# Designing an antibody against the arsenate reductase helix face

The surface at stake is one face of a bacterial arsenate reductase (from Bacteroidota), an enzyme that reduces arsenate to arsenite. The binder, an antibody Fv, covers a helix and the loops beside it, a patch crowded with positive charge but broken by a few acids.

Structures and outcomes alike were computed by a prediction model; none of this was measured in an assay.

Target sequence: MTTIYHNPRCGKSREGLAIMEQSGQEFQIIKYLDTPLSKEDIQKLLKKLQYKPIELIRQKETIWKEHFKGKELSDEQIIEAMVQYPKLIERPIVVVGNKAVVGRPPEKIKDLL

Starting antibody, heavy then light chain: VH: EVQLQQSGPELVKPGASVKMSCKASGYTLTFYLMHWVKQKPGQGLEWIGYIFFKDGSAKYNEKFKGKATLTSDKSSSTAYMELSSLTSEDSAVYYCARDPYFDYWGQGTLVTVSA VL: DIVMTQSPATLSVTPGDRVSLSCRASQSIGDELHWYRQKSHESPRLLIKYADESVSGIPSRFSGSGSGSDFTLSINSVEPEDVGVYYCQNDDIDTSTFGSGTKLEIK

Modelled complex:
Amino acid sequence: MTTIYHNPRCGKSREGLAIMEQSGQEFQIIKYLDTPLSKEDIQKLLKKLQYKPIELIRQKETIWKEHFKGKELSDEQIIEAMVQYPKLIERPIVVVGNKAVVGRPPEKIKDLL
Amino acid sequence: EVQLQQSGPELVKPGASVKMSCKASGYTLTFYLMHWVKQKPGQGLEWIGYIFFKDGSAKYNEKFKGKATLTSDKSSSTAYMELSSLTSEDSAVYYCARDPYFDYWGQGTLVTVSA
Amino acid sequence: DIVMTQSPATLSVTPGDRVSLSCRASQSIGDELHWYRQKSHESPRLLIKYADESVSGIPSRFSGSGSGSDFTLSINSVEPEDVGVYYCQNDDIDTSTFGSGTKLEIK
Repeated sequence: MTTIYHNPRCGKSREGLAIMEQSGQEFQIIKYLDTPLSKEDIQKLLKKLQYKPIELIRQKETIWKEHFKGKELSDEQIIEAMVQYPKLIERPIVVVGNKAVVGRPPEKIKDLL
Repeated sequence: EVQLQQSGPELVKPGASVKMSCKASGYTLTFYLMHWVKQKPGQGLEWIGYIFFKDGSAKYNEKFKGKATLTSDKSSSTAYMELSSLTSEDSAVYYCARDPYFDYWGQGTLVTVSA
Repeated sequence: DIVMTQSPATLSVTPGDRVSLSCRASQSIGDELHWYRQKSHESPRLLIKYADESVSGIPSRFSGSGSGSDFTLSINSVEPEDVGVYYCQNDDIDTSTFGSGTKLEIK
């Protein structure tokens, strides 16, 4: 099922949503700050993105800088950080079938549609 | 090309209401939020709120709740803002602008409230 | 509510000067900050999006930097056409906010 993981407070996430709307395709919206993702959900996203966990982290976030930056963290610990602090998850994420992209820049979404 | 064409200037009396328009062209307006921004003469920019044409939902800056009402008409690709119970504090230029990062602005509608 | 504080309020410069305009948010806004220039009797014009991203059609002398709560717009070599008021904006769907502006004047 085509899906956008969306944060309405983020401009680039809103750009991604507009691209999804313009495509004419049916899709689901998951507001992942309202309905937190499980560890398994994040693992599936990372596999579809072909990302290491650190690549999905918003490293400029205050939470990351204060609590995680500079520590030796395993992939597992980085995933747990995203479960505990969903604001760390880079957005938007668009999933089509077995593939996904982070819409940064938002036009990458068009490549998947 | 994207264009936001606003209605012409308004001269109105205190206590009255005024309704202005912002007609969008060059893109599918139902996929974007339309914002409204106030600028009093010689002053800065003040965000009023937005409307989403797809479902008609609006969000307002708390300062403008009860003052501004945002509506839209999909068939004419037009967003509207109505200002009620006008006072001299409402004399300003009002802009519409497209979300996000406001890359397109209307030319502004001047509202003058004068006895 | 997020408060956007711009400084200086007015900046008088000579053509060719390098200038920096400051914008500070009262709390962290990541990179959700945009810069605009408004010339007299005109609508605002987007100069820089997302703190540091260039905008098509904007001269390369304009650049942005910063993240979190402290942001800078730089003009490498000011031209007479750059006269106007510069605004920063936090683009948050719930509480979008503009700074008070920096007026740029030519001596």

Prefixes H: and L: mark the antibody's heavy and light chains, and residues without a prefix belong to the target. Numbers run straight along each chain, so they may differ from standard antibody schemes.

The helix offers Gly11, Lys12, Arg14, Glu15, Ala18, Glu21 and Gln22. Next to it lie Pro8, Arg9 and Cys10, with Arg58, Glu61 and Arg91 nearby. In the starting model, the heavy chain covered the far end of the helix: H:Phe31 and H:Tyr32 lay over Ala18, Glu21 and Gln22, and H:Lys54 paired with Glu21. The light chain brought acids to the basic end, while L:Tyr50 sat on Gly11 and Lys12.

## Round 1: L:Tyr50, L:Asp92 and L:Asp94

The mutations were alanine in place of L:Tyr50, glutamate in place of L:Asp92 and tyrosine in place of L:Asp94. The modelled interaction got much weaker, and the parent sequence stayed as it was. L:Tyr50 had packed on Gly11 and Lys12 and hydrogen-bonded to Glu15 and the backbone of Lys12; both aspartates had paired with Arg9. The model could no longer place the antibody reliably, so there were no new contacts to compare. Alanine's lack of an aromatic ring and hydroxyl probably contributed, but the three changes can't be separated.

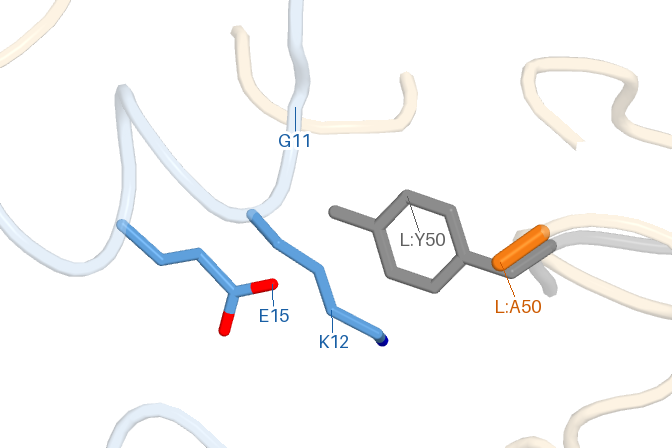
Alanine in place of L:Tyr50, near target residues Gly11, Lys12 and Glu15; the old side chain is gray, the new one orange and the target's residues blue. Throughout, dashed lines are the polar contacts of just the one model drawn; the discussion ignores those that don't recur across predictions.

## Round 2: H:Tyr32 and H:Leu33

Threonine replaced H:Tyr32 and aspartate replaced H:Leu33. The predicted interaction became much weaker, so neither was adopted. H:Tyr32 had packed on Ala18 and hydrogen-bonded to Gln22, whereas H:Leu33 had no steady contact. Threonine is much smaller than tyrosine and may have left Ala18 poorly covered. The antibody's position was again too uncertain to show what replaced those contacts.

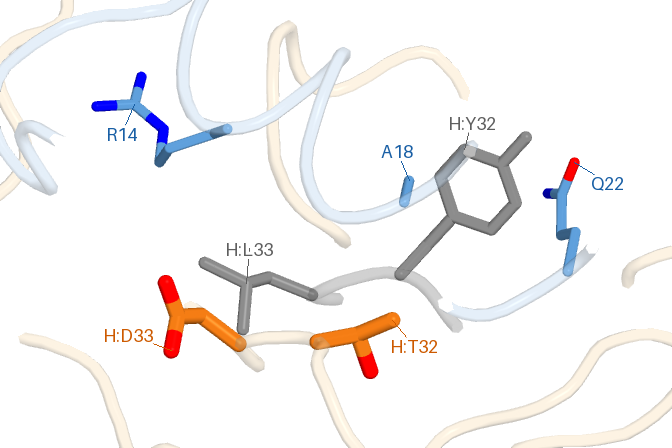
Threonine in place of H:Tyr32 and aspartate in place of H:Leu33, near target residues Arg14, Ala18 and Gln22.

## Round 3: H:Lys54, L:Glu32 and L:Asp91

This round put glutamine in place of H:Lys54, threonine in place of L:Glu32 and proline in place of L:Asp91. The modelled interaction weakened greatly, and the parent sequence was unchanged. Each original residue had carried a salt bridge: H:Lys54 to Glu21, L:Glu32 to Arg91 and L:Asp91 to Arg14. L:Glu32 also touched Cys10 and hydrogen-bonded to the backbone of Gly11. All three replacements are uncharged, so lost charge pairing is a reasonable suspect, though no dependable complex emerged to test that.

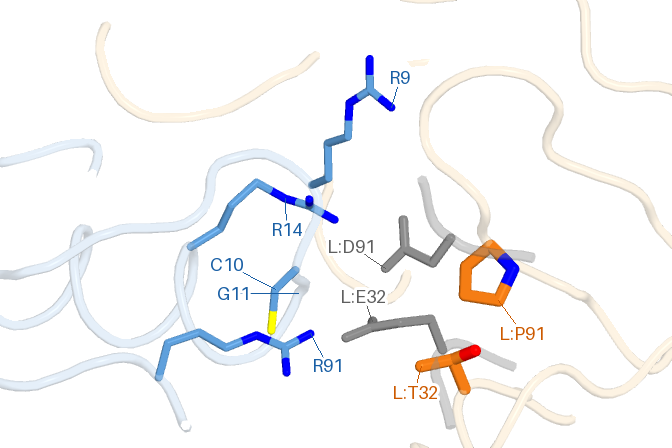
Threonine in place of L:Glu32 and proline in place of L:Asp91, near target residues Arg9, Cys10, Gly11, Arg14 and Arg91.

## Round 4: H:Tyr32, L:Tyr50 and L:Asp94

Leucine took the place of H:Tyr32, tryptophan that of L:Tyr50 and valine that of L:Asp94. The predicted interaction was much weaker, and all three were dropped. Tryptophan keeps an aromatic surface but is larger and lacks tyrosine's hydroxyl. Leucine and valine cannot replace the hydrogen bond to Gln22 or the salt bridge to Arg9. These polar losses may have mattered, but the model gave no trustworthy placement to show how.

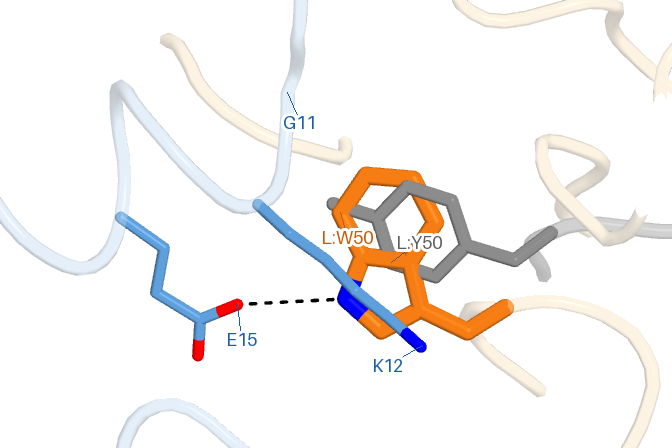
Tryptophan in place of L:Tyr50, near target residues Gly11, Lys12 and Glu15.

## Round 5: L:Glu32 and L:Tyr50

Here leucine replaced L:Glu32 and glutamine replaced L:Tyr50. The modelled interaction got much weaker, leaving the parent sequence in place. Leucine has no charge to offer Arg91 and no polar group for the backbone of Gly11. Glutamine is polar but not aromatic, so it probably covers Gly11 and Lys12 less well. With the complex itself unsettled, the share of each mutation is unknown.

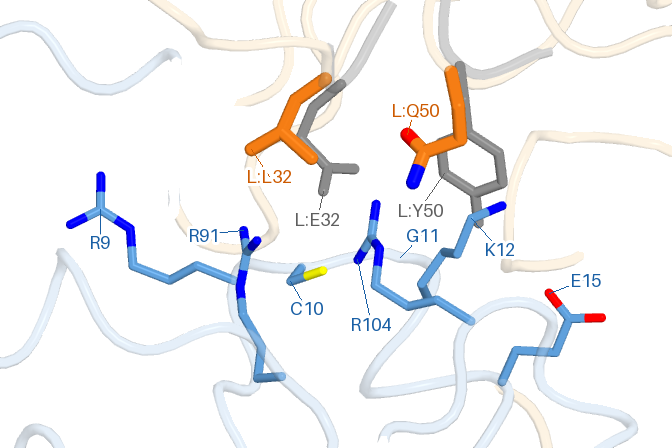
Leucine in place of L:Glu32 and glutamine in place of L:Tyr50, with target residues including Cys10, Gly11, Lys12, Glu15 and Arg91.

## Round 6: H:Leu33, L:Tyr50 and L:Asp91

The mutations were phenylalanine in place of H:Leu33 and tryptophan in place of both L:Tyr50 and L:Asp91. The predicted interaction fell sharply, and none was kept. At L:91, a small acid paired with Arg14 gave way to a large neutral ring, which may have been hard to fit. H:Leu33 had made no steady contact. The model again found no reliable arrangement.

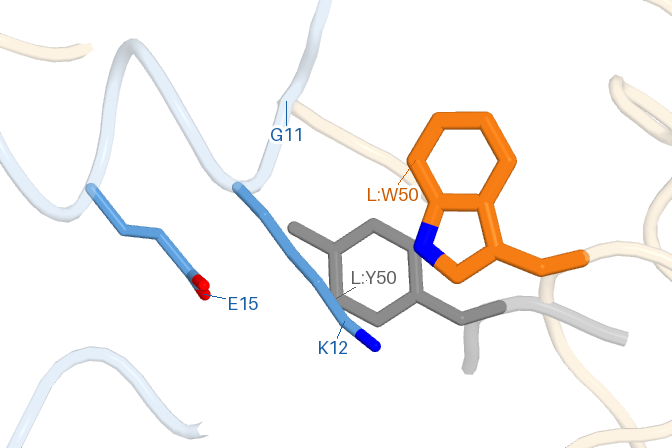
Tryptophan in place of L:Tyr50, near target residues Gly11, Lys12 and Glu15.

## Round 7: H:Phe31, L:Gly30 and L:Asp94

Tyrosine replaced H:Phe31, glutamate replaced L:Gly30 and glutamate replaced L:Asp94. The modelled interaction got stronger, and all three mutations entered the parent sequence. H:Tyr31 still packed on Glu21 and Gln22. L:Glu30 formed new salt bridges with Arg58 and Arg91, although it also sat near the like-charged Glu61. L:Glu94 packed on Arg9 without the earlier salt bridge, and L:Ile93 lost its packing there. The new charge pairs are the likeliest contributor, but they were not tested alone.

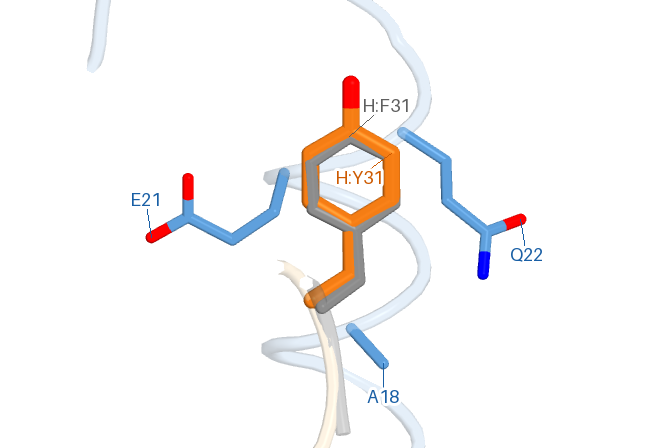
Tyrosine in place of H:Phe31, near target residues Ala18, Glu21 and Gln22.

## Round 8: H:Tyr101, L:Glu30 and L:Asp92

Histidine was placed at H:Tyr101, glycine at L:Glu30 and tyrosine at L:Asp92. The predicted interaction became much weaker, so the parent sequence held. Two acids disappeared from a basic area: L:Glu30 had paired with Arg58 and Arg91, and L:Asp92 with Arg9. That loss plausibly hurt. H:Tyr101 had packed on and hydrogen-bonded to Glu15, but its part can't be isolated, and the new complex was not confidently defined.

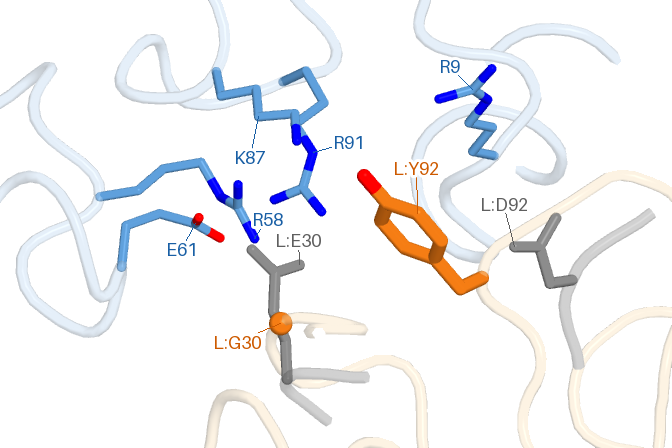
Glycine in place of L:Glu30 and tyrosine in place of L:Asp92, near target residues Arg9, Arg58, Glu61 and Arg91.

## Round 9: H:Tyr31, H:Asp99 and L:Asp92

Phenylalanine came back in place of H:Tyr31, asparagine replaced H:Asp99 and threonine replaced L:Asp92. The modelled interaction weakened greatly, and the parent sequence did not change. H:Asp99 had a salt bridge with Arg14, and L:Asp92 had one with Arg9. Their replacements are neutral, which probably cost attraction at both arginines. No firm placement was available to confirm it.

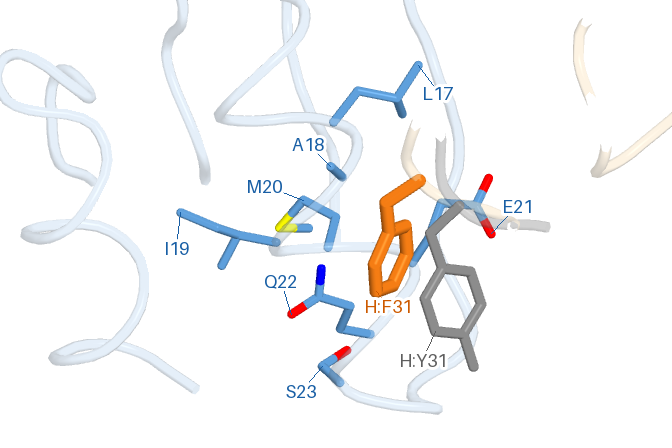
Phenylalanine in place of H:Tyr31, laid onto the earlier design's pose, near target residues Ala18, Glu21 and Gln22.

## Round 10: H:Tyr101 and L:Asp91

Histidine replaced H:Tyr101 and glycine replaced L:Asp91. The predicted interaction got stronger, and both joined the parent sequence. Yet H:His101 made only slight contact with Glu15, and L:Gly91 only grazed Arg14, without the old salt bridge. H:Pro100 gained packing on Gly11, while L:Ile93 lost it on Pro8. These contacts do not clearly explain the gain.

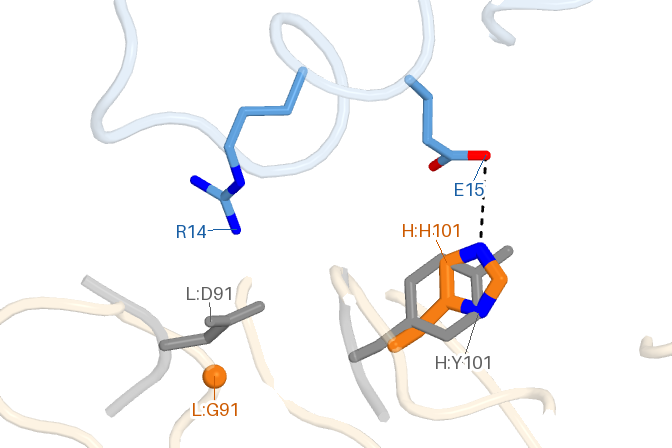
Histidine in place of H:Tyr101 and glycine in place of L:Asp91, near target residues Arg14 and Glu15.

## Round 11: H:Tyr32, H:Lys54 and L:Ser96

The round combined serine in place of H:Tyr32, tyrosine in place of H:Lys54 and leucine in place of L:Ser96. The modelled interaction got weaker, and the parent sequence was retained. H:Ser32 had little contact with Glu21, and H:Tyr54 lost the salt bridge there. H:Thr28 and H:Thr30 gained backbone hydrogen bonds to Gln22 and Glu21, but H:Tyr31 lost packing on Ala18 and Gln22. The smaller, neutral replacements at H:32 and H:54 respectively may have cost more than the loop gained. L:96 touched nothing steadily before or after.

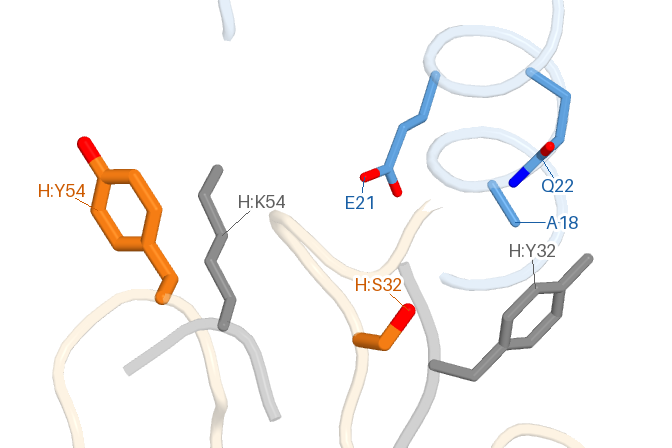
Serine in place of H:Tyr32 and tyrosine in place of H:Lys54, near target residues Ala18, Glu21 and Gln22.

## Round 12: H:Lys54, L:Asp92 and L:Glu94

Valine replaced H:Lys54, tyrosine replaced L:Asp92 and glutamine replaced L:Glu94. The predicted interaction was much weaker, and nothing was carried forward. This time the new contacts could be read. H:Val54 lost the Glu21 salt bridge, L:Tyr92 packed on Arg9 without a charge pair, and L:Gln94 made only light contact with Arg9. Packing alone apparently did not make up for the missing charges.

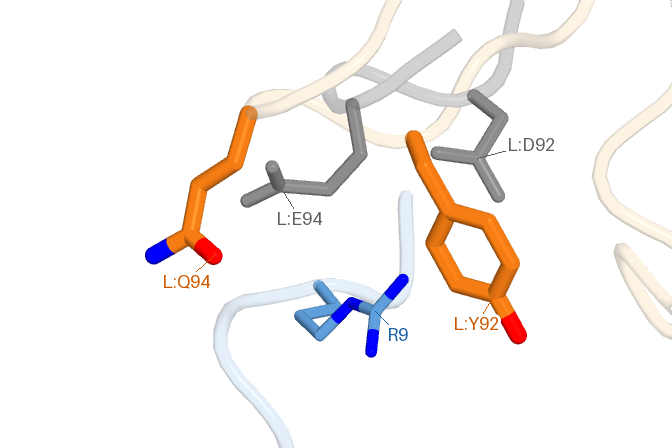
Tyrosine in place of L:Asp92 and glutamine in place of L:Glu94, near target residue Arg9.

## Round 13: L:Tyr50 and L:Gly91

Asparagine took the place of L:Tyr50, and tyrosine that of L:Gly91. The modelled interaction got much weaker, so the parent sequence stood. L:Tyr50 had packed on Gly11, Lys12 and Glu15 while hydrogen-bonding to Glu15 and to the backbone of Gly11 and Lys12. Asparagine is smaller and has no ring, a likely disadvantage. The bulk added at L:91 may also have hurt, but the model did not settle on a complex that could tell them apart.

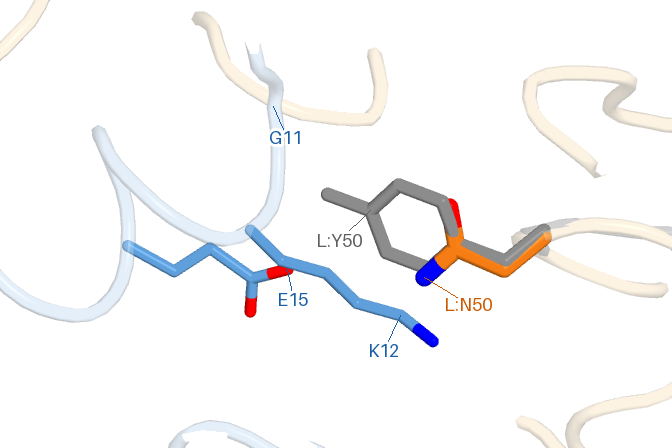
Asparagine in place of L:Tyr50, laid onto the earlier design's pose, near target residues Gly11, Lys12 and Glu15.

## Round 14: H:Tyr31, L:Ile93 and L:Glu94

Methionine replaced H:Tyr31, leucine replaced L:Ile93 and aspartate replaced L:Glu94. The predicted interaction got weaker, and the parent sequence remained. H:Met31 still packed on Ala18, Glu21 and Gln22, and L:Asp94 even regained a salt bridge with Arg9. L:Leu93, however, had only loose contact with Arg14, where isoleucine had packed. That may account for part of the loss; the contacts do not settle the rest.

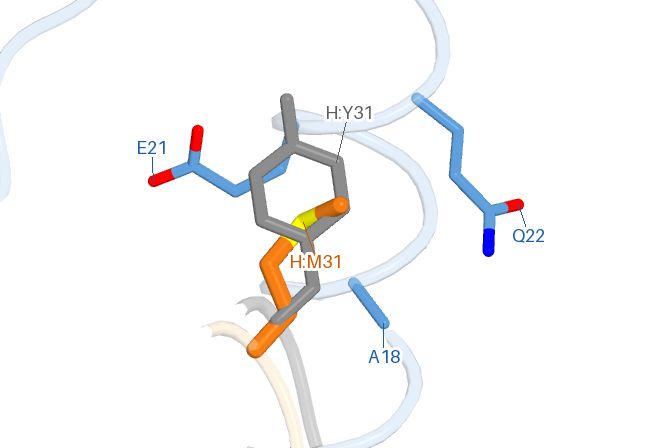
Methionine in place of H:Tyr31, near target residues Ala18, Glu21 and Gln22.

## Round 15: L:Glu32, L:Asp92 and L:Glu94

Leucine replaced both L:Glu32 and L:Glu94, and asparagine replaced L:Asp92. The modelled interaction weakened greatly, and all three were set aside. The parent's L:Glu32 hydrogen-bonded to the backbone of Gly11, L:Asp92 paired with Arg9 and L:Glu94 packed on it. Removing three acids beside a basic surface probably reduced the attraction, though the resulting arrangement was too uncertain to inspect.

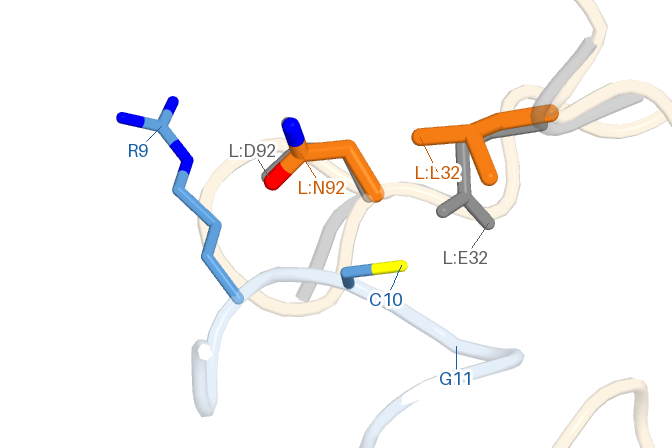
Leucine in place of L:Glu32 and asparagine in place of L:Asp92, laid onto the earlier design's pose, near target residues Arg9, Cys10 and Gly11.

## Round 16: H:Thr28, H:Leu29 and L:Ile93

Alanine replaced H:Thr28, asparagine replaced H:Leu29 and proline replaced L:Ile93. The predicted interaction got stronger, and all three were added to the parent sequence. H:Ala28 packed on Glu21, and its backbone hydrogen-bonded to Gln22. The backbones of H:Asn29 and H:Thr30 did the same to Glu21, with a further hydrogen bond from H:Thr30. L:Pro93 still packed on Arg14. The closer heavy-chain loop may explain the gain, even though H:Lys54 lost its salt bridge with Glu21.

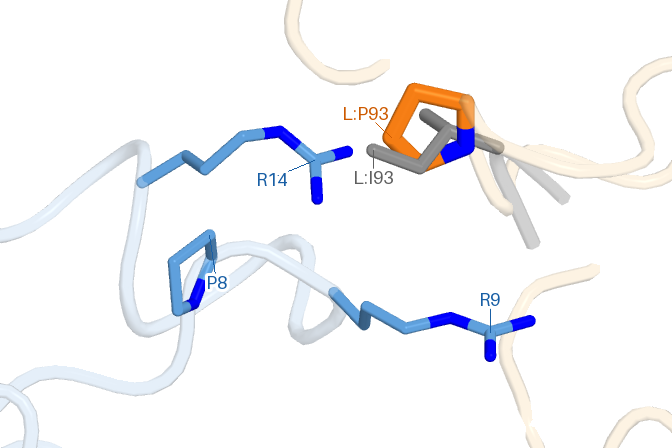
Proline in place of L:Ile93, near target residues Pro8, Arg9 and Arg14.

## Round 17: H:Tyr32, H:Lys54 and L:Pro93

Serine replaced H:Tyr32, tyrosine replaced H:Lys54 and isoleucine returned in place of L:Pro93. The modelled interaction was essentially unchanged, and the parent sequence was kept. H:Ser32 lost the contacts with Ala18 and Gln22, while L:Gly91 lost a backbone hydrogen bond to Arg14. In exchange, L:Ile93 packed on Arg9 and Arg14, and H:Leu33 gained packing on Arg14. These gains and losses may roughly cancel.

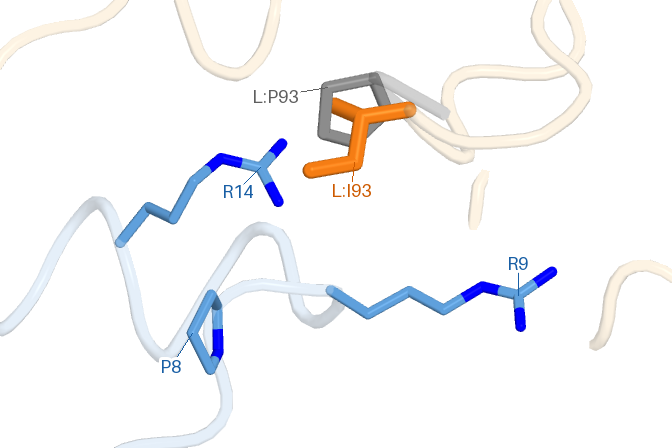
Isoleucine in place of L:Pro93, near target residues Pro8, Arg9 and Arg14.

## The final design

The overall best was the parent sequence from round 16, with a modelled interaction far stronger than the starting antibody's and a confidently predicted interface.

Final antibody, heavy then light chain: VH: EVQLQQSGPELVKPGASVKMSCKASGYANTYYLMHWVKQKPGQGLEWIGYIFFKDGSAKYNEKFKGKATLTSDKSSSTAYMELSSLTSEDSAVYYCARDPHFDYWGQGTLVTVSA VL: DIVMTQSPATLSVTPGDRVSLSCRASQSIEDELHWYRQKSHESPRLLIKYADESVSGIPSRFSGSGSGSDFTLSINSVEPEDVGVYYCQNGDPETSTFGSGTKLEIK

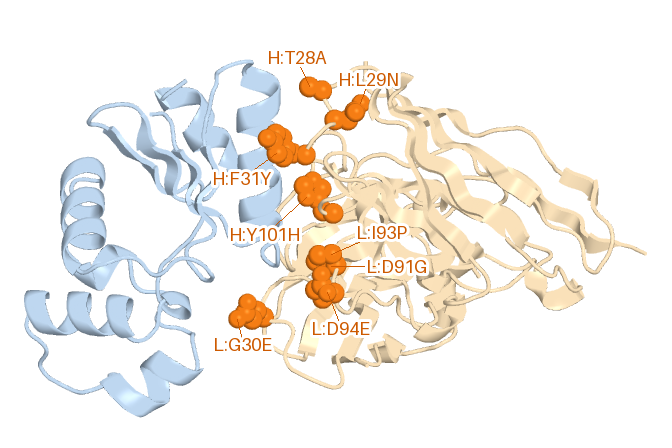
The whole final complex, with the target in pale blue, the binder in pale orange and side chains that differ from the start as orange spheres.

## What this target wants from a binder

The predictions favor acids facing the target's basic patch. L:Asp92 pairs with Arg9, H:Asp99 with Arg14, L:Glu53 with Lys12, and L:Glu30 with Arg58 and Arg91. Every replacement tried at L:92 came in a much weaker round, including glutamate, so charge alone may not suffice there. L:Glu32 also looks worth keeping for its contact with Gly11. At L:94 an acid seems the safer choice; neutral replacements appeared only in much weaker rounds. Since these mutations always came in groups, none of these preferences is proven singly.

L:Tyr50 deserves similar caution. Alanine, tryptophan, glutamine and asparagine all accompanied large losses, which favors a tyrosine that can both pack on Gly11 and Lys12 and hydrogen-bond to Glu15.

On the heavy chain, a loop that brings H:28 to H:31 close to Glu21 and Gln22 is favored. H:Tyr32 is useful but perhaps not indispensable, since serine was tolerated in the last combination. H:Lys54 is also less clear-cut, having no steady contact in the final model.

Not every original contact needs defending: glycine at L:91 and histidine at H:101 both belonged to a stronger design. The predictions advise most against stripping acids from the arginine-rich side, and suggest caution with bulky side chains at L:91.